The target is thioredoxin.

Target sequence: MSEDITSVDDQSFNSEVISCKGFVLVDFWAEWCRPCKSLMPYIEQLARDKKGKVKVCKFNVDGETDVPSKYGIQSIPTLIIFQDGKEIARKVGIINDLSSWVNNKIS

Starting nanobody, numbered sequentially along its chain: QLQLVESGGGLVQAGGSMRLSCAASGFPSFYEQGWHRQAPGKQRELVAKIIGGSIYYDDSVKGRFTISRDNTKNTVYLQMNSLKVEDTAVYYCAAGEETPDFMKLYWGQGTQVTVSS

This is the structural model for those sequences.
């Protein structure tokens, strides 16, 4: 189920997200964050539906802070879309139609 | 305007004790509160956390550190006993305020703890 989502941390973020050509969606989350957990099934579905088109990653903010600080993560969940290592969009909080939002940003 | 302010840091001999405080201004209703630390040249790491009614400790501090909360003062404490040189770090207070759509994260500015041998 979650094999289509790559877990990243401060050490792997560059190689998995920044150095990745194309589109990467990063879900900044924590285990204790109830809104984050309610979004996760939709993130998992997106990862399956967009396999080969959008790489989906998740970043647990509850122990590693360098990347979250660099990107000003002040609330979770926060979704950031990267294209060729550059942030092109972000959304804070639960999103009503994740698939439509992602399709809009990658087109 | 909600702010977290750490206090209580400083210099202490190995084997000694120190108590950190984290006061919250305003009228917080935090779902989680805790302490993280960052040693020189290392990543920030979780030390202790209160989530709802549960308490978590990193294995490196279990039995030596105790987190507690005084709701009447909106203050979270970290009691650090049997301090070691490797506990030297900047200690950051952290908290999460839950809303229906997201968790808002708060960090303090940090307080230095230096443990000398």
């Amino acid at each position: 189920m979650s094999e289509d989502i790559t877990s990243v941390d401060d050490q792997s973020f560059n190689s998995e997200v920044i150095s990745c050509k194309g589109f990467v969606l990063v879900d900044f989350w924590a285990e204790w964050c109830r809104p984050c957990k309610s979004l996760m099934p939709y993130i998992e579905q997106l990862a399956r539906d967009k396999k080969g088109k959008v790489k989906v990653c998740k970043f647990n903010v509850d122990g590693e802070t360098d990347v979250p600080s660099k990107y000003g993560i002040q609330s979770i969940p926060t979704l950031i879309i990267f294209q060729d290592g550059k942030e092109i969009a972000r959304k804070v909080g639960i999103i009503n139609d994740l698939s439509s939002w992602v399709n809009n940003k990658i087109s | 305007q909600l702010q977290l302010v750490e206090s209580g840091g400083g210099l202490v001999q190995a084997g000694g004790s120190m108590r950190l405080s984290c006061a919250a201004s305003g009228f917080p209703s935090f779902y989680e509160q805790g302490w993280h630390r960052q040693a020189p040249g290392k990543q920030r790491e979780l030390v202790a956390k209160i989530i709802g009614g549960s308490i978590y400790y990193d294995d490196s501090v279990k039995g030596r550190f105790t987190i507690s909360r005084d709701n009447t003062k909106n203050t979270v404490y970290l009691q650090m006993n049997s301090l070691k040189v490797e506990d030297t770090a900047v200690y950051y207070c952290a908290a999460g305020e839950e809303t229906p759509d997201f968790m808002k994260l708060y960090w303090g500015q940090g307080t230095q703890v230096t443990v000398s041998s």

All structures and binding effects described here are computed predictions, and none has been measured.

## Variant 1: D101Y

D101Y replaces a CDR3 aspartate whose backbone hydrogen-bonds to that of target I94. The substitution is predicted to be tolerated, with no clear gain, and is not kept. Y101 makes the same bond, while binder E98 gains packing against target R34 and P35. A main-chain bond probably depends little on the side chain.

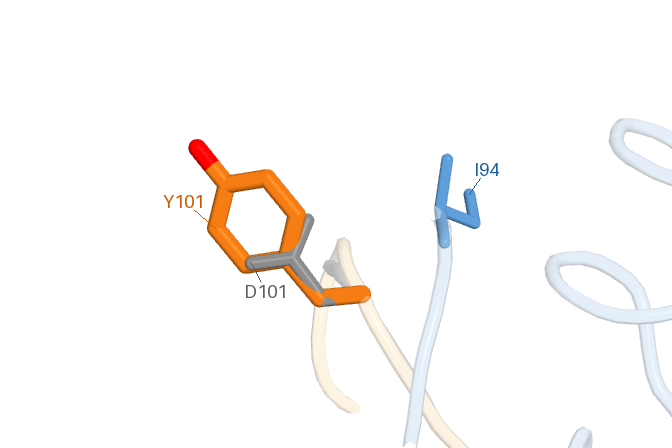
D101Y beside target I94, with the old side chain in gray, the new one in orange and the target in blue. Throughout, dashed lines are the polar contacts of just the one model drawn; some don't hold up in repeat predictions, and the text doesn't count them.

## Variant 2: E32Y

E32Y changes a CDR1 glutamate that rests against target W32. It is predicted to boost binding and is carried forward. Binder Y32 contacts the same tryptophan, and an aromatic ring is likely a better partner for the indole than a carboxylate, which is costly to shield from water.

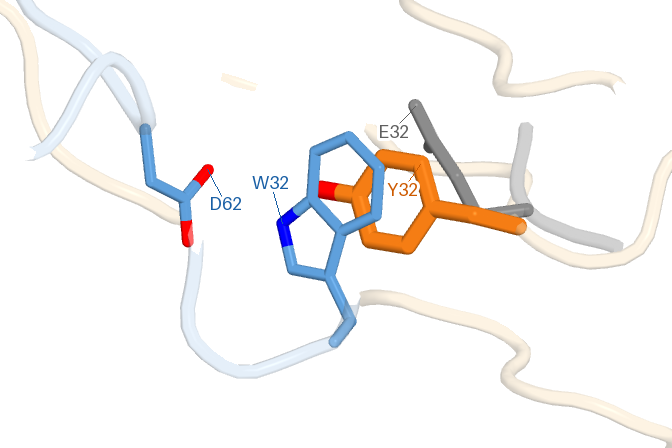
E32Y with target W32 and D62.

## Variant 3: P100Y, D101L, F102W

In CDR3, P100 grazes target P35 and I94, D101 bonds to the I94 backbone, and F102 lies against target S75. With P100Y, D101L and F102W, predicted affinity is lower than for the best design so far. The contacts persist and W102 also reaches target G93, so they do not explain the decline.

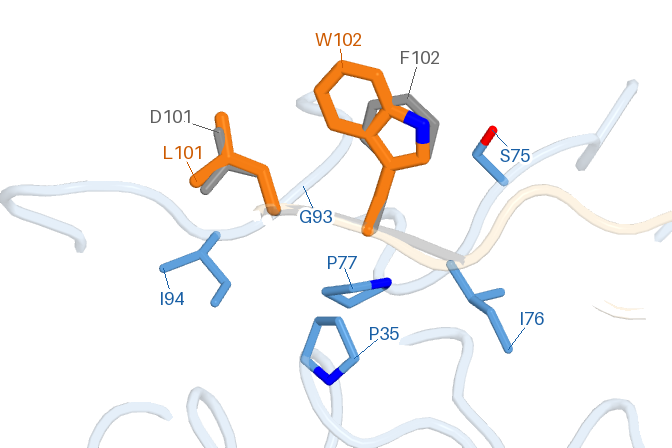
F102W and D101L near target P35, S75, G93 and I94.

## Variant 4: Y32I, E98Y, L105T

This variant replaces binder Y32, which contacts target W32; E98, which forms a salt bridge with target R34; and L105, which sits among target W32, Q74 and I76 and bonds to the Q74 backbone. The combination is predicted to be severely damaging. No reliable binding pose emerges. Losing a ring, a charge pair and a hydrophobic contact together may be too costly, but their effects cannot be separated.

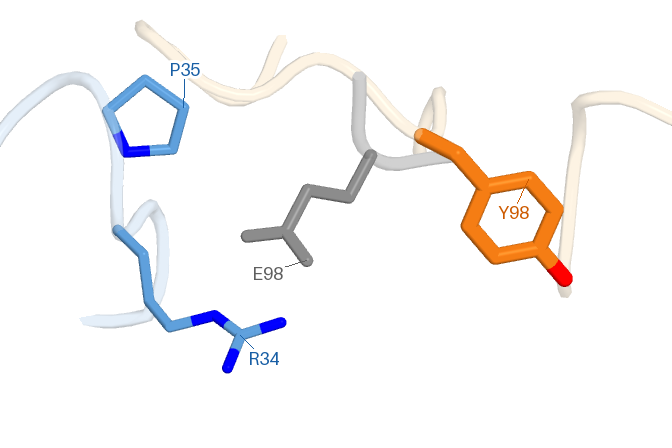
E98Y near target R34 and P35, with the variant laid onto the earlier design's pose.

## Variant 5: Y31L, I51V

Y31L alters a CDR1 contact with target R34, and I51V shortens a CDR2 residue touching target W32. The pair is predicted to diminish binding. Neither new side chain stays in steady contact with the target, suggesting that the smaller residues fall short of it in this setting.

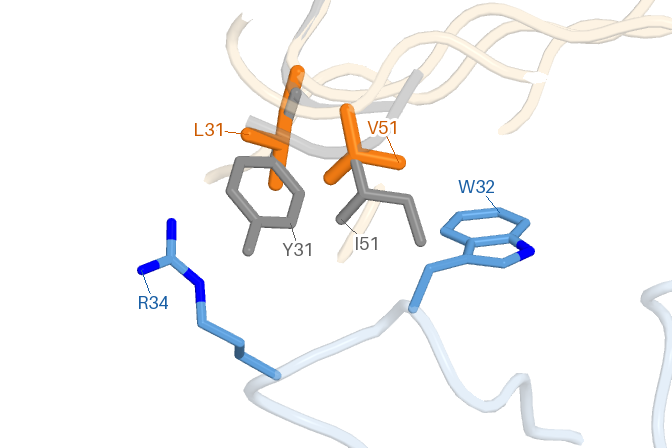
Y31L and I51V with target W32 and R34.

## Variant 6: D101T, K104L, L105Q

These CDR3 substitutions affect D101, the backbone partner of target I94; K104, which brushes target Q74 and S75; and L105, nestled against target W32, Q74 and I76. Predicted affinity is much lower. The variant cannot be placed on the target with confidence. A polar glutamine in the largely hydrophobic site of L105 is a plausible cause, although the other changes may contribute.

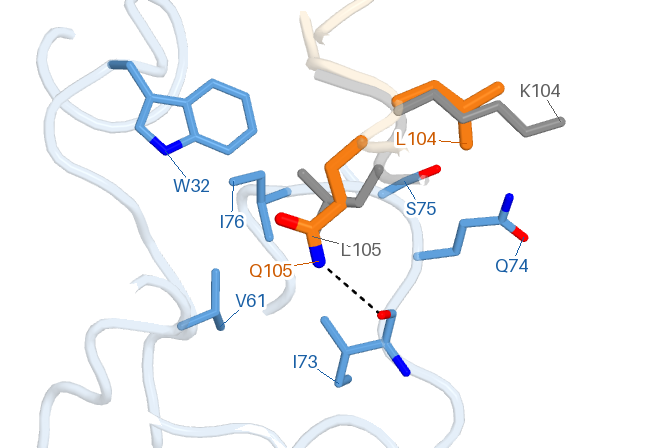
L105Q and K104L near target W32, Q74, S75 and I76.

## Variant 7: Y31H, M103L, L105F

Y31H changes the binder residue against target R34, and L105F the one among target W32, Q74 and I76. M103L replaces a CDR3 methionine that covers target W32 and C33 and bonds to the I76 backbone. Together they are predicted to be damaging. H31 meets target W32 and hydrogen-bonds to its backbone, F105 reaches target V61, and binder E98 bonds to the R34 backbone. L103, however, loses C33. Fit at this spot may matter more than the added contacts, though no substitution is isolated.

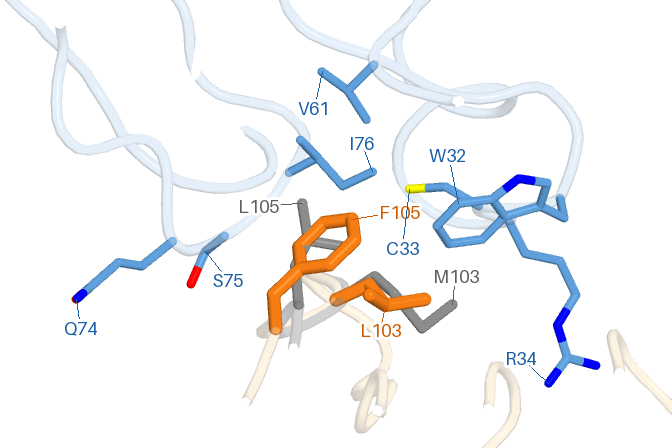
L105F and M103L with target W32, C33, V61, Q74 and I76.

## Variant 8: D101M, K104Q, L105Y

Binder D101, bonded to target I94, becomes methionine; K104, loosely against target Q74 and S75, becomes glutamine; and L105, against target W32, Q74 and I76, becomes tyrosine. Predicted affinity is about unchanged, and the set is not kept. M101 adds packing against I94, Q104 leans on Q74 and hydrogen-bonds to S75, and Y105 reaches target V61 and I73, bonding to the latter's backbone. The new hydrogen bonds may only repay the cost of displacing water.

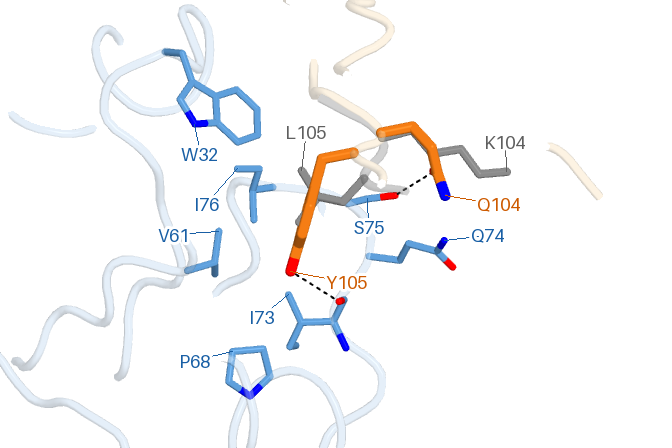
L105Y and K104Q with target W32, V61, I73, Q74 and S75.

## Variant 9: P100F, D101L, K104L

P100F and K104L replace CDR3 residues that only skim the target, at P35 and I94 and at Q74 and S75 respectively, while D101L changes the backbone partner of I94. The variant is predicted to diminish binding sharply. These contacts hardly change and binder F102 gains target V92 and G93, leaving the result unexplained. Proline may help shape the loop, or lysine may suit an exposed position better than leucine.

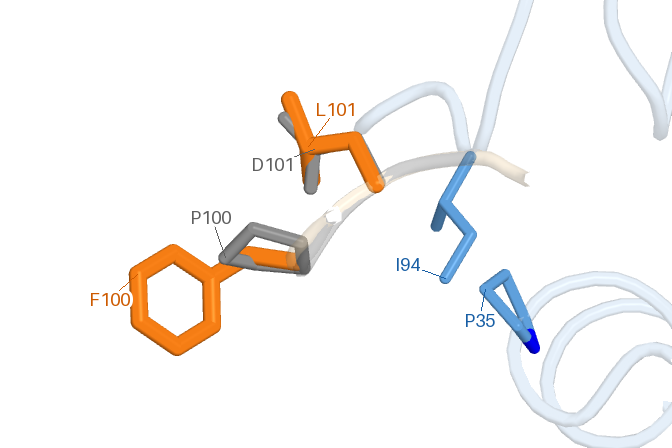
D101L and P100F beside target P35 and I94.

## Variant 10: I51V, D101M, F102L

I51V trims a contact with target W32, D101M changes the residue bonded to target I94, and F102L replaces the ring against target S75. The combination is predicted to be advantageous and becomes the best design so far. V51 retains W32 here, unlike in variant 5. M101 adds packing against I94, and L102 spans S75 and target G93. A better nonpolar fit around G93 and I94 is a plausible reason, but no single substitution can be credited.

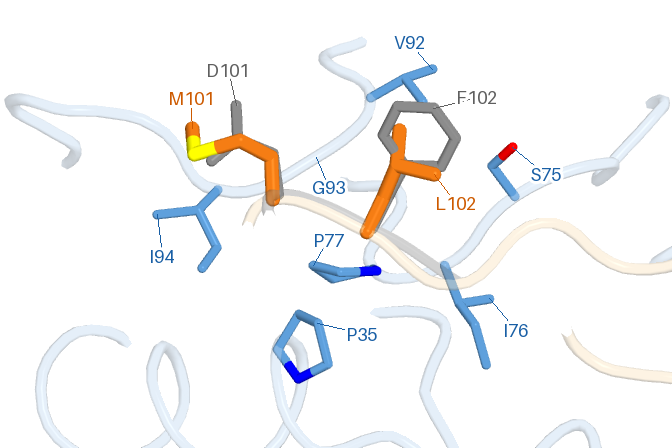
F102L and D101M with target S75, V92, G93 and I94.

## Variant 11: Y31V, M103V

Valine replaces both binder Y31, against target R34, and binder M103, against target W32 and C33. Predicted affinity is higher, and both substitutions are carried forward. V31 now contacts target W32, V103 preserves the methionine's contacts and backbone bond to target I76, and framework Q43 meets target D66. The compact side chains may let the nanobody settle more snugly around the tryptophan.

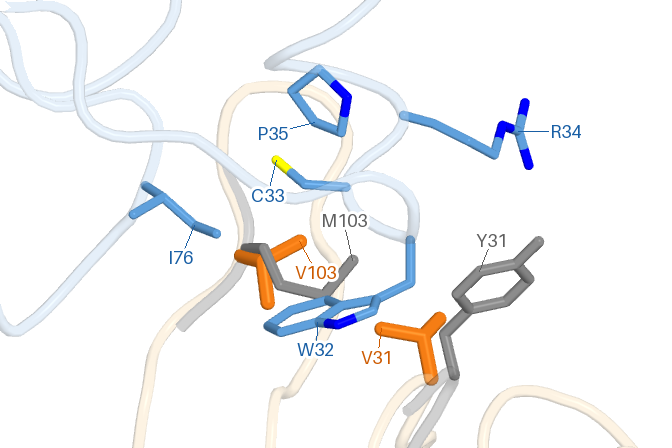
M103V and Y31V with target W32, C33, R34 and I76.

## Variant 12: G96A, E97A, M101I

G96A and E97A change CDR3 residues with no lasting target contact, while M101I replaces a residue that both touches and bonds to target I94. The variant is predicted to boost binding, and all three substitutions are kept. A96 reaches target W32, A97 stays off the target, and I101 retains only the backbone bond. Binder E98 gains contact with target P35. The added methyl at position 96 may fill a small gap beside W32, though its effect is not isolated.

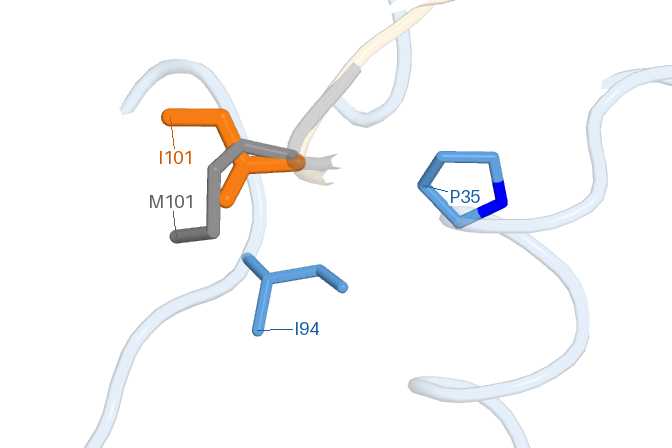
M101I beside target P35 and I94.

## Variant 13: L102G, L105F

L102G removes the side chain lying on target S75 and G93, and L105F enlarges the one against target W32, Q74 and I76. Predicted affinity is lower than for the best design so far. F105 adds target V61 and S75, and binder I101 picks up G93. However, G102 makes only glancing contacts, and binder E98 loses its packing against target R34 and P35. Glycine may cost both surface contact and loop rigidity.

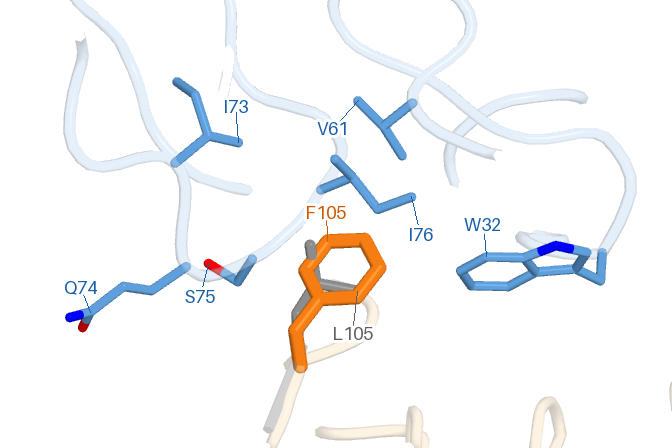
L105F with target W32, V61, Q74, S75 and I76.

## Variant 14: V31Y, V103M

V31Y and V103M restore the starting residues in place of valines that touch target W32 and, for V103, target C33. The reversal is predicted to be strongly damaging. Y31 returns to target R34 and M103 extends to target P35, while framework Q43 loses its hydrogen bond and packing with target D66. As in variant 11, the larger pair appears to seat the nanobody less well.

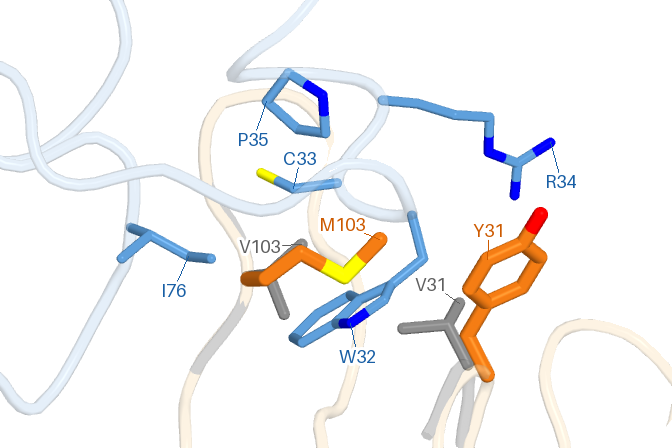
V103M and V31Y with target W32, C33, R34 and P35.

## Variant 15: V31M, K49E

V31M lengthens a side chain against target W32, and K49E reverses the charge of a CDR2 lysine salt-bridged to target D62. Predicted affinity is far lower. M31 scarcely reaches W32, and E49 puts a negative charge beside D62. Binder L105 loses target I76 and framework W107 loses target T65, while framework R44 and L46 gain contacts with target T65 and G63 respectively. Charge repulsion probably helps shift the interface, although V31M may share responsibility.

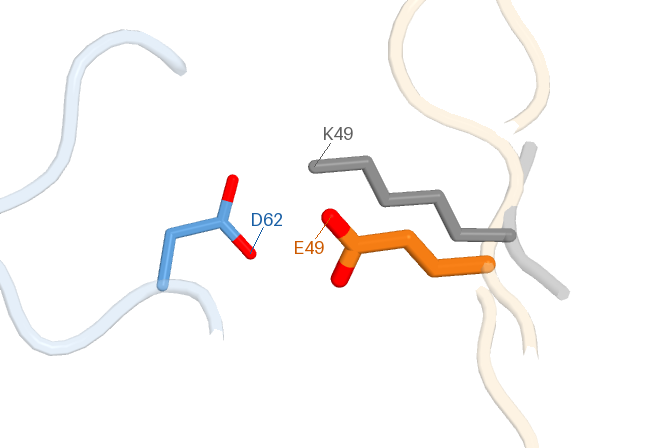
K49E beside target D62.

## Variant 16: Y32N

Y32N exchanges the binder tyrosine resting on target W32 for a small amide. It is predicted to diminish binding. N32 still touches the tryptophan but presumably offers less nonpolar surface. Together with variant 2, this single substitution supports a preference for tyrosine's ring over smaller polar groups.

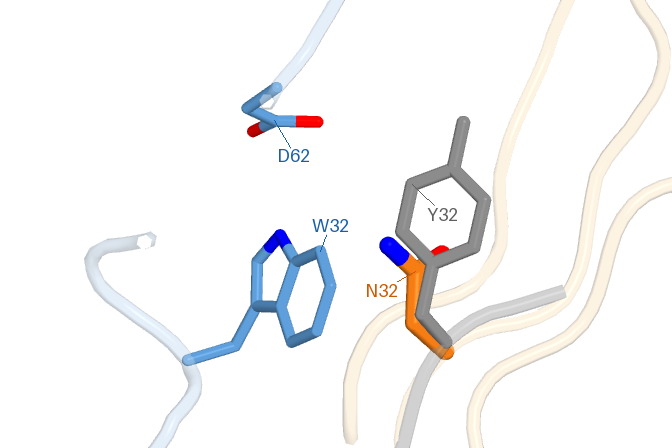
Y32N with target W32 and D62.

## Variant 17: Y32L, L102W, V103I

These substitutions replace binder Y32 at target W32, L102 at target S75 and G93, and V103 at target W32 and C33. They are predicted to diminish binding greatly. Each new residue keeps those partners and I103 adds packing against target P35 and I76, but binder E98 loses packing against target R34 and P35. Extra bulk may displace CDR3, and the missing ring at position 32 may add to the cost.

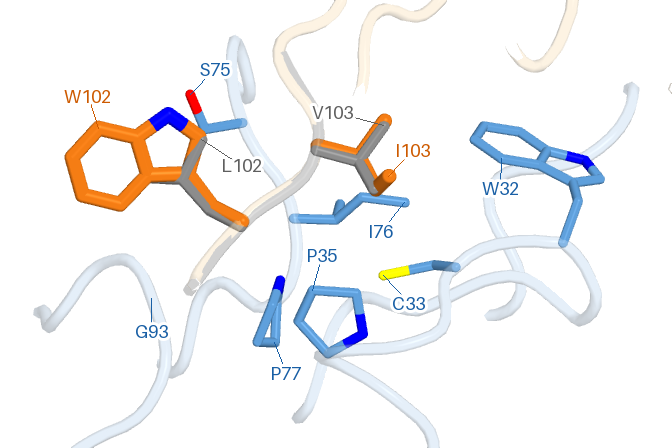
V103I and L102W with target W32, C33, P35, S75 and G93.

## Variant 18: Y32I, P100F, V103Y

Y32I and V103Y alter binder residues bordering target W32, the latter also touching target C33, and P100F replaces the proline in light contact with target P35 and I94. Predicted affinity is much lower. No dependable pose is obtained, so the cause is uncertain. Tyrosine may be too large for position 103, and both other substitutions also appear in earlier unfavorable variants.

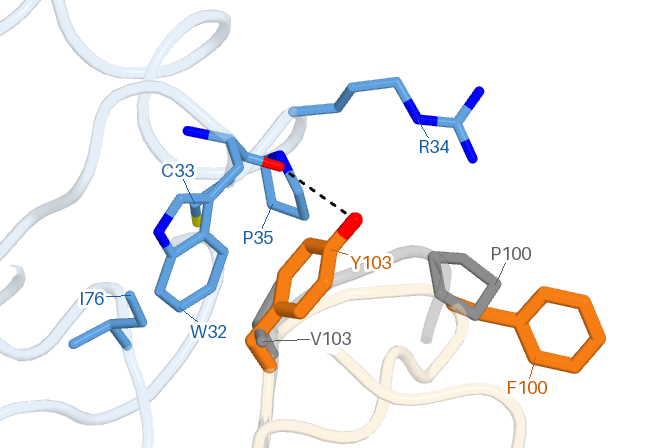
V103Y and P100F near target W32, C33, P35 and I76.

## Variant 19: Y32R, E98V, P100V

Y32R replaces the ring against target W32, E98V removes the glutamate that pairs with target R34 and touches target P35, and P100V changes the proline skimming P35 and target I94. The set is predicted to be highly damaging. R32 retains W32 and forms a salt bridge with target D62, but neither valine holds a target contact, and binder I101 loses its backbone bond to I94. The new charge pair apparently cannot offset the release of this part of CDR3.

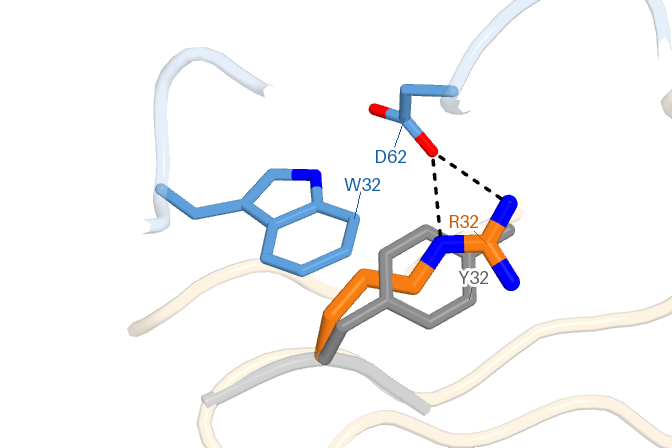
Y32R with target W32 and D62.

## The final design

The best design overall is variant 12, with predicted affinity far higher than at the start and a confidently modelled interface. It carries Y31V, E32Y, I51V, G96A, E97A, D101I, F102L and M103V.

Final sequence: QLQLVESGGGLVQAGGSMRLSCAASGFPSFVYQGWHRQAPGKQRELVAKIVGGSIYYDDSVKGRFTISRDNTKNTVYLQMNSLKVEDTAVYYCAAAAETPILVKLYWGQGTQVTVSS

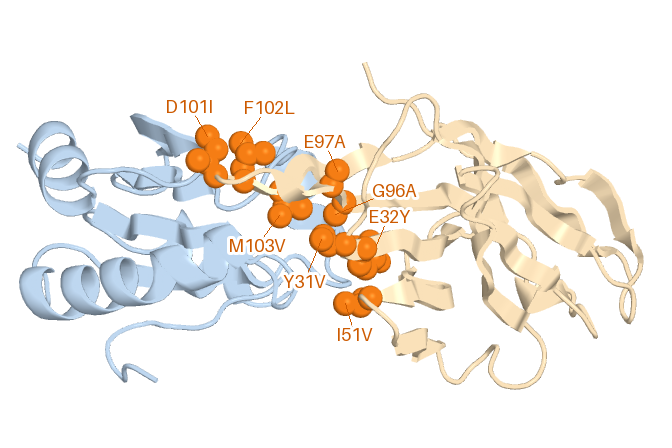
The final complex, with thioredoxin in pale blue, the nanobody in pale orange and side chains that differ from the start as orange spheres.

## What thioredoxin favors in a binder

The predictions favor a close, largely nonpolar enclosure of target W32. The binder supplies tyrosine at 32, compact residues at 31, 51, 96 and 103, and leucine at 105. Among these, only the tyrosine is supported by single substitutions; the other preferences are inferred from combinations.

Binder positions 101, 103 and 105 anchor CDR3 through backbone bonds to target I94, I76 and Q74. Position 101 accepts varied side chains, while leucine at 102 suits target S75 and G93. Around this core, the favored design keeps binder K49 opposite target D62 and E98 opposite target R34, with framework Q43 and W107 meeting target D66 and T65.

The predictions argue against breaking those charge pairs, removing the ring at 32, enlarging the valines at 31 and 103, or placing threonine or glutamine at 105. Glycine or tryptophan at 102, leucine at 104 and replacements of P100 also occur only in variants with lower predicted affinity. Added bulk often creates contacts without improving predicted binding, so the models favor side chains sized to fit around target W32 while preserving the backbone bonds and complementary charges.